The target is an HMA domain-containing protein from Bacteroidota.

Target sequence: MKNFELMRTILLAMSILFLSANLRAEKTTISFETNAICGMCIDRIEEACYALQGVKNVDVDLEDKTVSVTFNDAKTSEEAIKMAVADAGYVAGNFAPNPISQESLPGCCGGKQGEKSGCSASEGKN

Starting binder sequence: PPYFDPNAEYAYFYLRADIDGEIVELRGQARAEGDTLRLYILYEDKDGVARVYTADVDRNNATEDAIAKAFKDVSGIEAEVTFVNAQ

All structures and binding changes described here are computed predictions, not laboratory measurements.

## Variant 1: E44Q

E44Q comes out ahead of the starting design in the prediction. Glu44, on the binder's third strand, has no lasting contact with the target. Gln44 hydrogen-bonds to the backbone of target Ala51 and rests against target Leu52, and binder Tyr40 gains contacts with target Glu79 and Met83. An amide can donate a hydrogen bond where a carboxylate cannot, which may explain the gain. This variant becomes the reference.

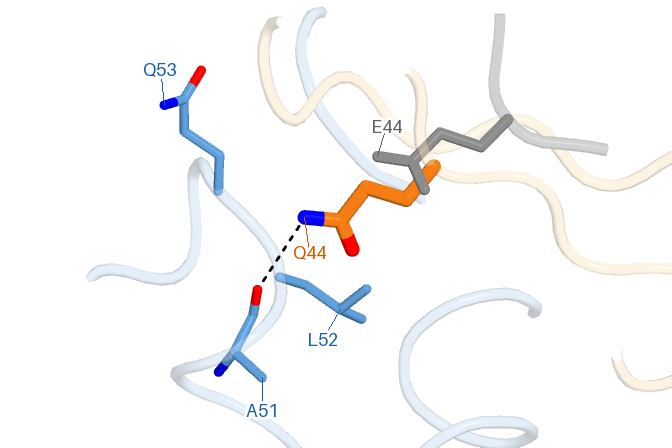
E44Q near target Ala51, Leu52 and Gln53, with the old side chain gray, the new one orange and the target's residues blue. Dashes in these pictures mark polar contacts in a single prediction; some don't hold up in repeat predictions, and the text doesn't count them.

## Variant 2: Y12F

With Y12F, the modelled interaction is essentially unchanged. Binder Tyr12, on the first strand, lies along the target from Ala96 to Pro99 and hydrogen-bonds to the backbone of Ala96 and Asn98. Phenylalanine loses those bonds but keeps the packing, suggesting that the ring matters more than its hydroxyl. The reference keeps Tyr12.

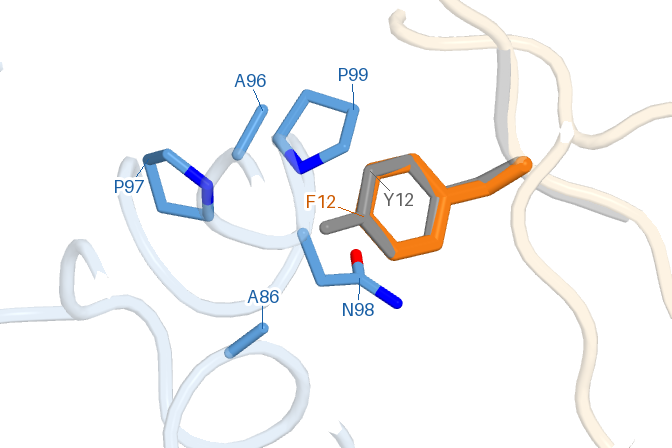
Y12F beside target Ala86 and Ala96 through Pro99.

## Variant 3: Y10Q/V49D

Y10Q/V49D falls behind the reference in the prediction. Binder Gln10 still touches target Ala96, as the tyrosine does. On the fourth strand, however, Val49 leans on target Lys75, whereas Asp49 only grazes Lys75 and Gln53. A nearby lysine evidently does not guarantee a salt bridge. Lost nonpolar packing is a plausible cause, though either mutation could be responsible.

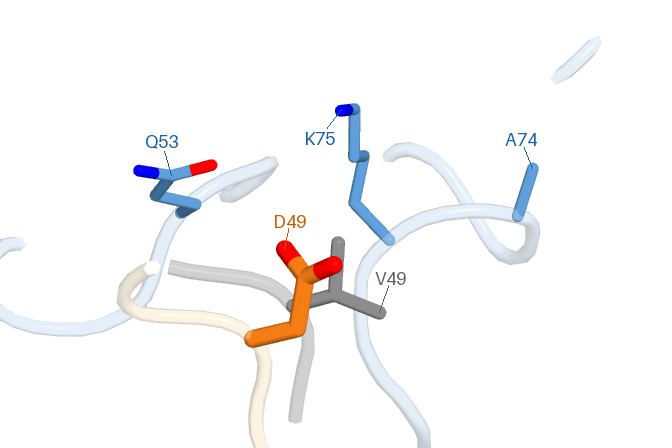
V49D near target Gln53, Ala74 and Lys75.

## Variant 4: Y12V

Y12V makes the modelled interaction weaker. Of the target stretch from Ala96 to Pro99 covered by binder Tyr12, valine reaches only Pro99, and the backbone hydrogen bonds disappear. Since phenylalanine gives up those same bonds at no apparent cost, the likely problem is the missing ring surface.

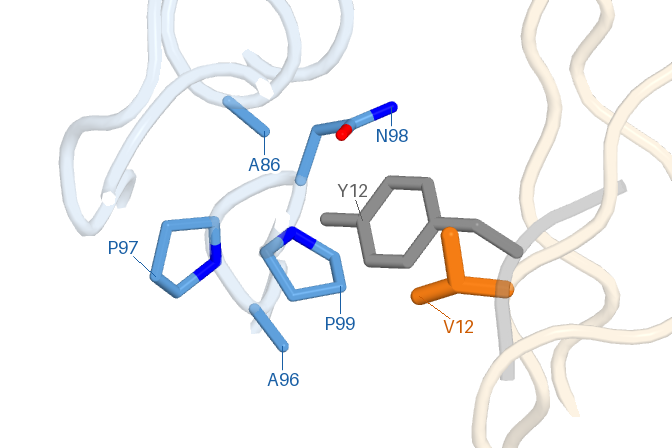
Y12V with target Ala86 and Ala96 through Pro99.

## Variant 5: Q29L

The prediction puts Q29L about level with the reference. On the binder's second strand, glutamine and leucine both sit against target Phe95. Other changes seem to cancel: binder Tyr14 gains a hydrogen bond to target Asp87, for example, while binder Tyr40 loses touch with target Glu79. Extra hydrophobicity alone brings no evident benefit, and Gln29 stays.

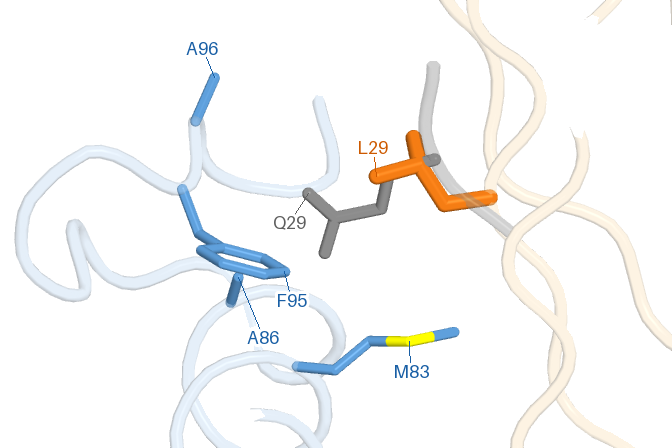
Q29L among target Met83, Ala86, Phe95 and Ala96.

## Variant 6: R31Q

R31Q leaves the modelled interaction much as it was. Binder Arg31, also on the second strand, hydrogen-bonds to the backbone of target Asn94, and glutamine does the same. The positive charge therefore appears dispensable. The mutation is not kept.

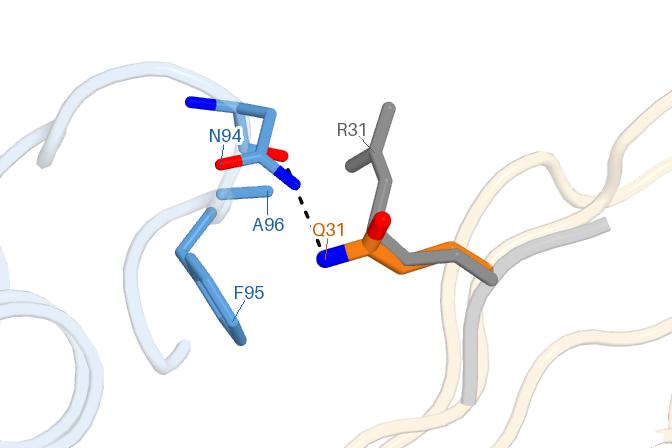
R31Q next to target Asn94, Phe95 and Ala96.

## Variant 7: R31Q/Y40R

For R31Q/Y40R, the modelled interaction gets weaker. Binder Tyr40, on the third strand, contacts target Glu79, Met83 and Phe95. Arginine retains the last two but loses Glu79, despite their opposite charges, and binder Gln31 now only brushes target Asn94. Because R31Q alone is neutral, Y40R is the likelier cause. A flexible, charged side chain probably suits the methionine and phenylalanine less well than a ring does.

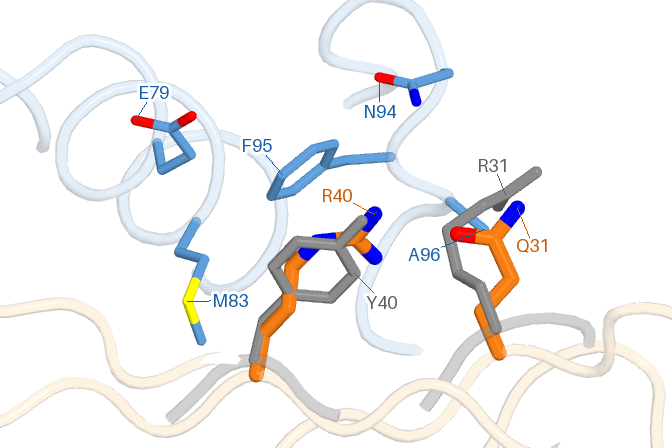
R31Q/Y40R with target Glu79, Met83, Asn94, Phe95 and Ala96.

## Variant 8: Q44S/V49M

Q44S/V49M comes out behind in the prediction. Binder Ser44 loses the glutamine's contacts with target Ala51 and Leu52, while binder Met49 settles against those residues and Gln53 instead of Lys75. The whole binder shifts: its Leu42 leaves target Ala80 and Met83, and its Ala50 loses a backbone hydrogen bond with target Lys75. The new contacts apparently fail to repay these losses, though the two mutations cannot be judged separately.

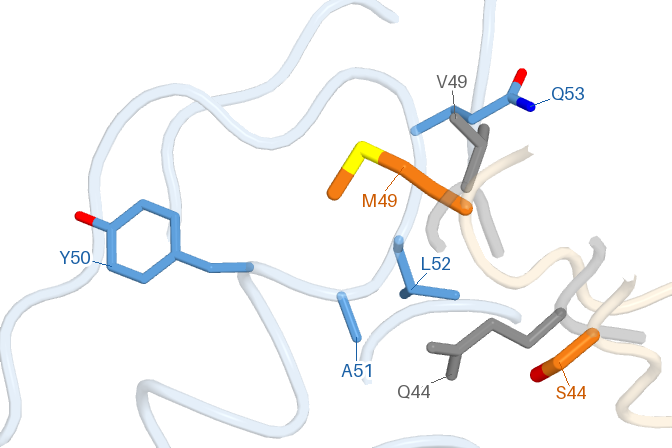
Q44S/V49M near target Tyr50 through Gln53, with the old binder laid onto the new pose.

## Variant 9: R31K

R31K neither gains nor loses appreciably in the prediction. Binder Lys31 preserves arginine's hydrogen bond to the backbone of target Asn94 and adds contact with target Phe95, while binder Ala50 slips off target Thr76. Position 31 again looks tolerant, and the reference stands.

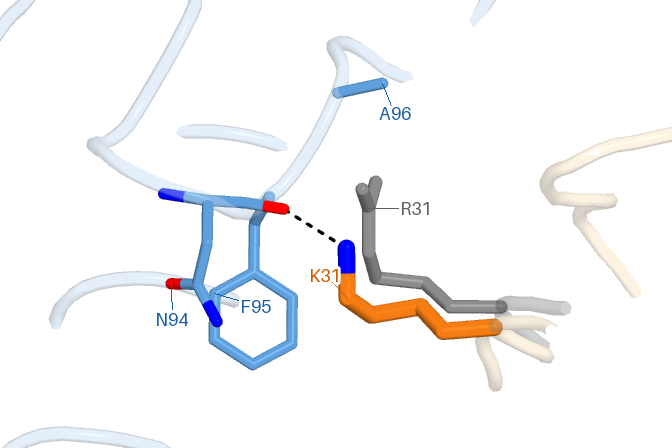
R31K beside target Asn94, Phe95 and Ala96.

## Variant 10: Q44E/D47P

The modelled interaction weakens with Q44E/D47P. Restoring binder Glu44 removes the contacts with target Ala51 and Leu52. In the adjoining binder loop, aspartate and proline alike scarcely reach target Gln53, but binder Ala50 loses its backbone bond with target Lys75. Undoing the first variant's gain could account for the result, although proline may also distort the loop.

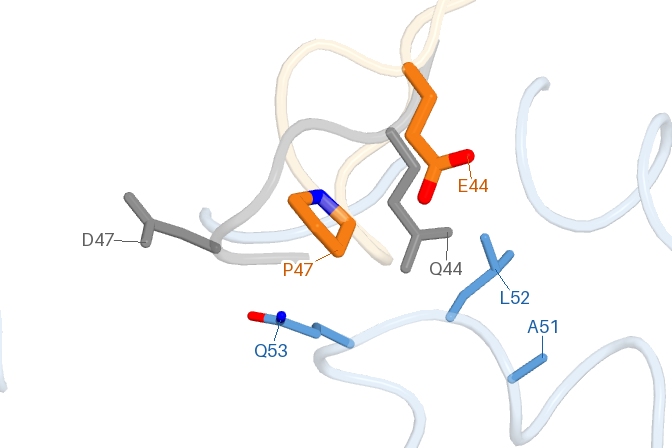
Q44E/D47P near target Ala51, Leu52 and Gln53.

## Variant 11: R31H

R31H roughly ties with the reference in the prediction. Binder His31 gives up the hydrogen bond to the backbone of target Asn94 and lies against target Phe95 instead. Either ring packing compensates for the bond or neither contributes much. Arg31 remains in the reference.

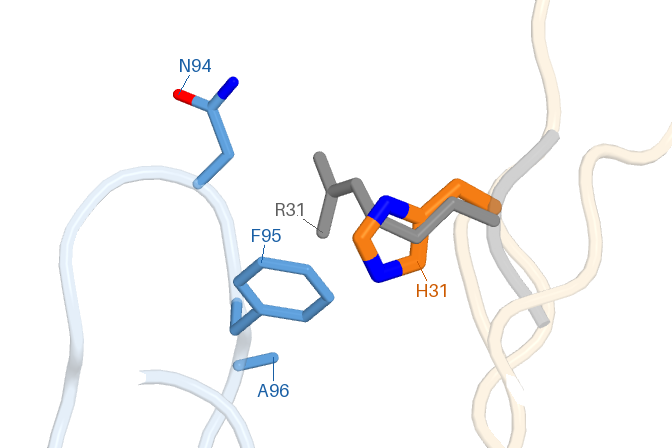
R31H with target Asn94, Phe95 and Ala96.

## Variant 12: R27M/Q29I

With R27M/Q29I, the modelled interaction gets stronger. On the binder's second strand, Met27 sacrifices arginine's salt bridge with target Asp87, yet still touches that residue and now reaches target Met83. Ile29 keeps the contact with target Phe95 and also meets Met83. Binder Tyr12 gains packing on target Ala86 and Asp87, while binder Leu42 lets go of Met83 and Gln44 of target Leu52.

Nonpolar cover for the helix carrying Met83 seems to be worth more than the salt bridge, but neither mutation can be credited alone. Both pass into the new reference.

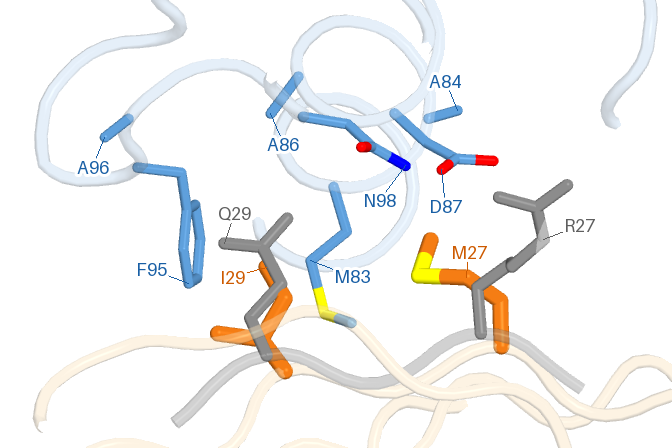
R27M/Q29I facing target Met83, Ala84, Ala86, Asp87, Phe95, Ala96 and Asn98.

## Variant 13: M27F/V49L

M27F/V49L lands far behind in the prediction. Binder Phe27 keeps methionine's contacts with target Met83 and Asp87 and adds Asn98, while binder Leu49 touches target Lys75 as valine does. Binder Tyr12 loses target Ala86 and Asp87, and binder Tyr10 loses a hydrogen bond to the backbone of target Ala96. The rigid new ring may crowd Tyr12, but the contacts do not fully explain so large a drop or show which mutation causes it.

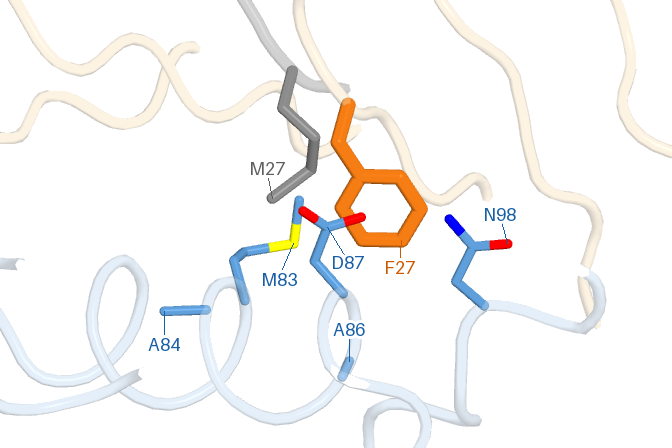
M27F near target Met83, Ala84, Ala86, Asp87 and Asn98.

## Variant 14: A50Q/R51P

A50Q/R51P leaves the modelled interaction much weaker. On the binder's fourth strand, Gln50 keeps the backbone hydrogen bond with target Lys75 but packs against target Leu52 rather than Thr76. Binder Arg51 only skims the target loop from Asp73 to Thr76, and Pro51 makes no lasting contact. The backbone bond from binder Asp47 to target Lys75 also goes. Proline lacks a backbone NH and fits poorly in strands, so it may disturb this edge, though Gln50 could contribute too.

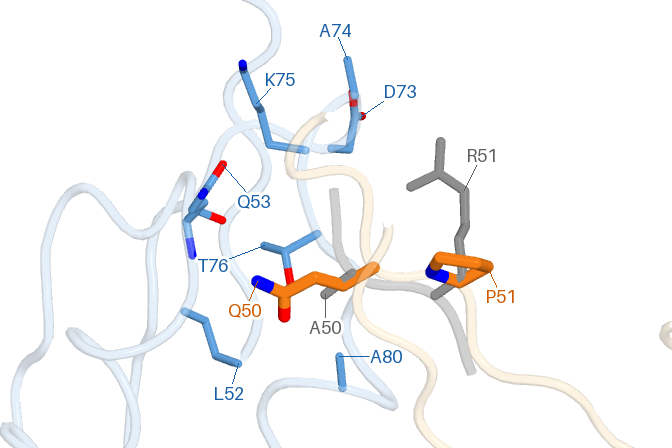
A50Q/R51P with target Leu52, Gln53, Asp73 through Thr76, and Ala80.

## Variant 15: Y14W/R31Y

Y14W/R31Y comes out ahead in the prediction. On the binder's first strand, Tyr14 hydrogen-bonds to target Asp87 and Asn98, whereas Trp14 hardly touches them. Binder Tyr31 keeps arginine's bond to the backbone of target Asn94, adds one to that of Ala96 and packs against Phe95. Binder Leu42 also regains target Met83.

Tyrosine combines ring packing with hydrogen bonding, which no earlier replacement at position 31 does. That makes it a plausible source of the gain, although the mutations are not tested apart. This variant becomes the reference.

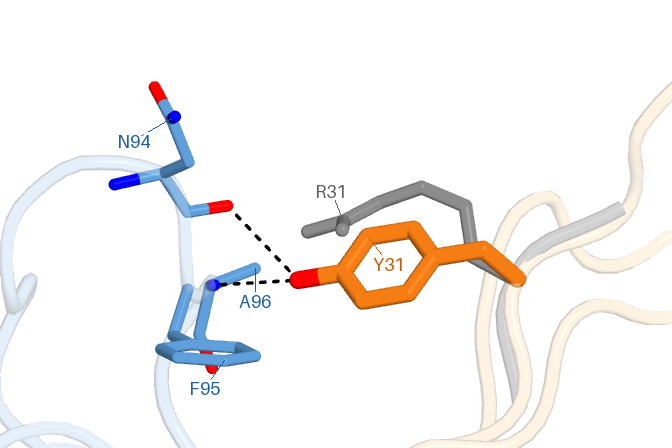
R31Y beside target Asn94, Phe95 and Ala96, with the old binder laid onto the new pose.

## Variant 16: V52H

V52H trails the reference by a wide margin in the prediction. Binder Val52, on the fourth strand, nestles against Glu79, Ala80 and Met83 of the target helix. With histidine there is no reliable bound arrangement, so its contacts cannot be read. A larger, more polar ring probably does not fit this close-packed spot.

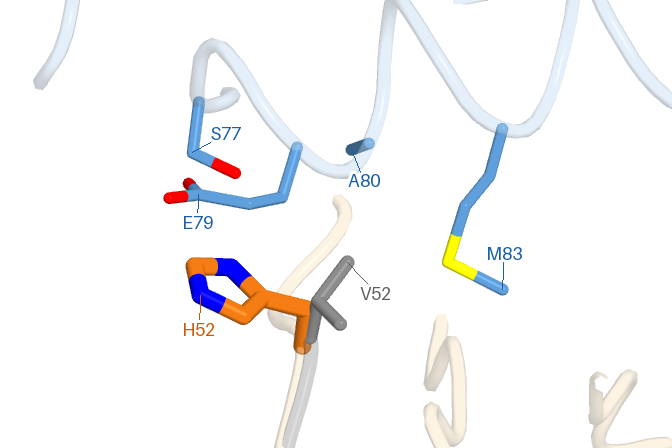
V52H near target Ser77, Glu79, Ala80 and Met83, with the variant laid onto the earlier design's pose.

## What the predictions favor

The best design is variant 15, which carries Y14W/R27M/Q29I/R31Y/E44Q. It comes out far ahead of the start in the prediction, and its interface is modelled with confidence.

Final binder sequence: PPYFDPNAEYAYFWLRADIDGEIVELMGIAYAEGDTLRLYILYQDKDGVARVYTADVDRNNATEDAIAKAFKDVSGIEAEVTFVNAQ

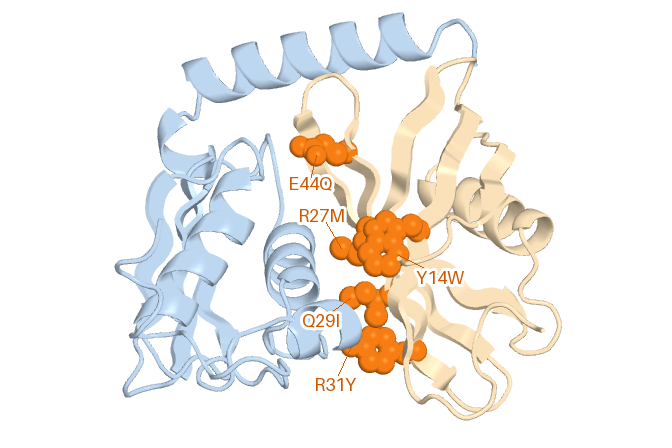
The final complex, with the target pale blue, the binder pale orange and the side chains that differ from the start as orange spheres.

The predictions favor a largely nonpolar binder face around target Ala80, Met83 and Phe95, supplied by Met27, Ile29, Tyr40, Leu42 and a compact Val52. Along the target loop from Asn94 to Asn98, they favor aromatic rings. Binder position 12 accepts tyrosine or phenylalanine, while position 31 is tolerant and holds a tyrosine that both packs and bonds to the backbone in the best design.

At the other edge, they favor keeping binder Val49 against target Lys75 and preserving the backbone bonds that binder Asp47 and Ala50 make to it. Glutamine is preferred to glutamate at binder position 44, although its direct contacts do not persist in the final model.

The clearest things to avoid in the binder are a small side chain at position 12, histidine at 52 and probably arginine at 40. Phenylalanine at 27, prolines at 47 or 51 and replacements for Val49 are also suspect, though each is seen only alongside another mutation.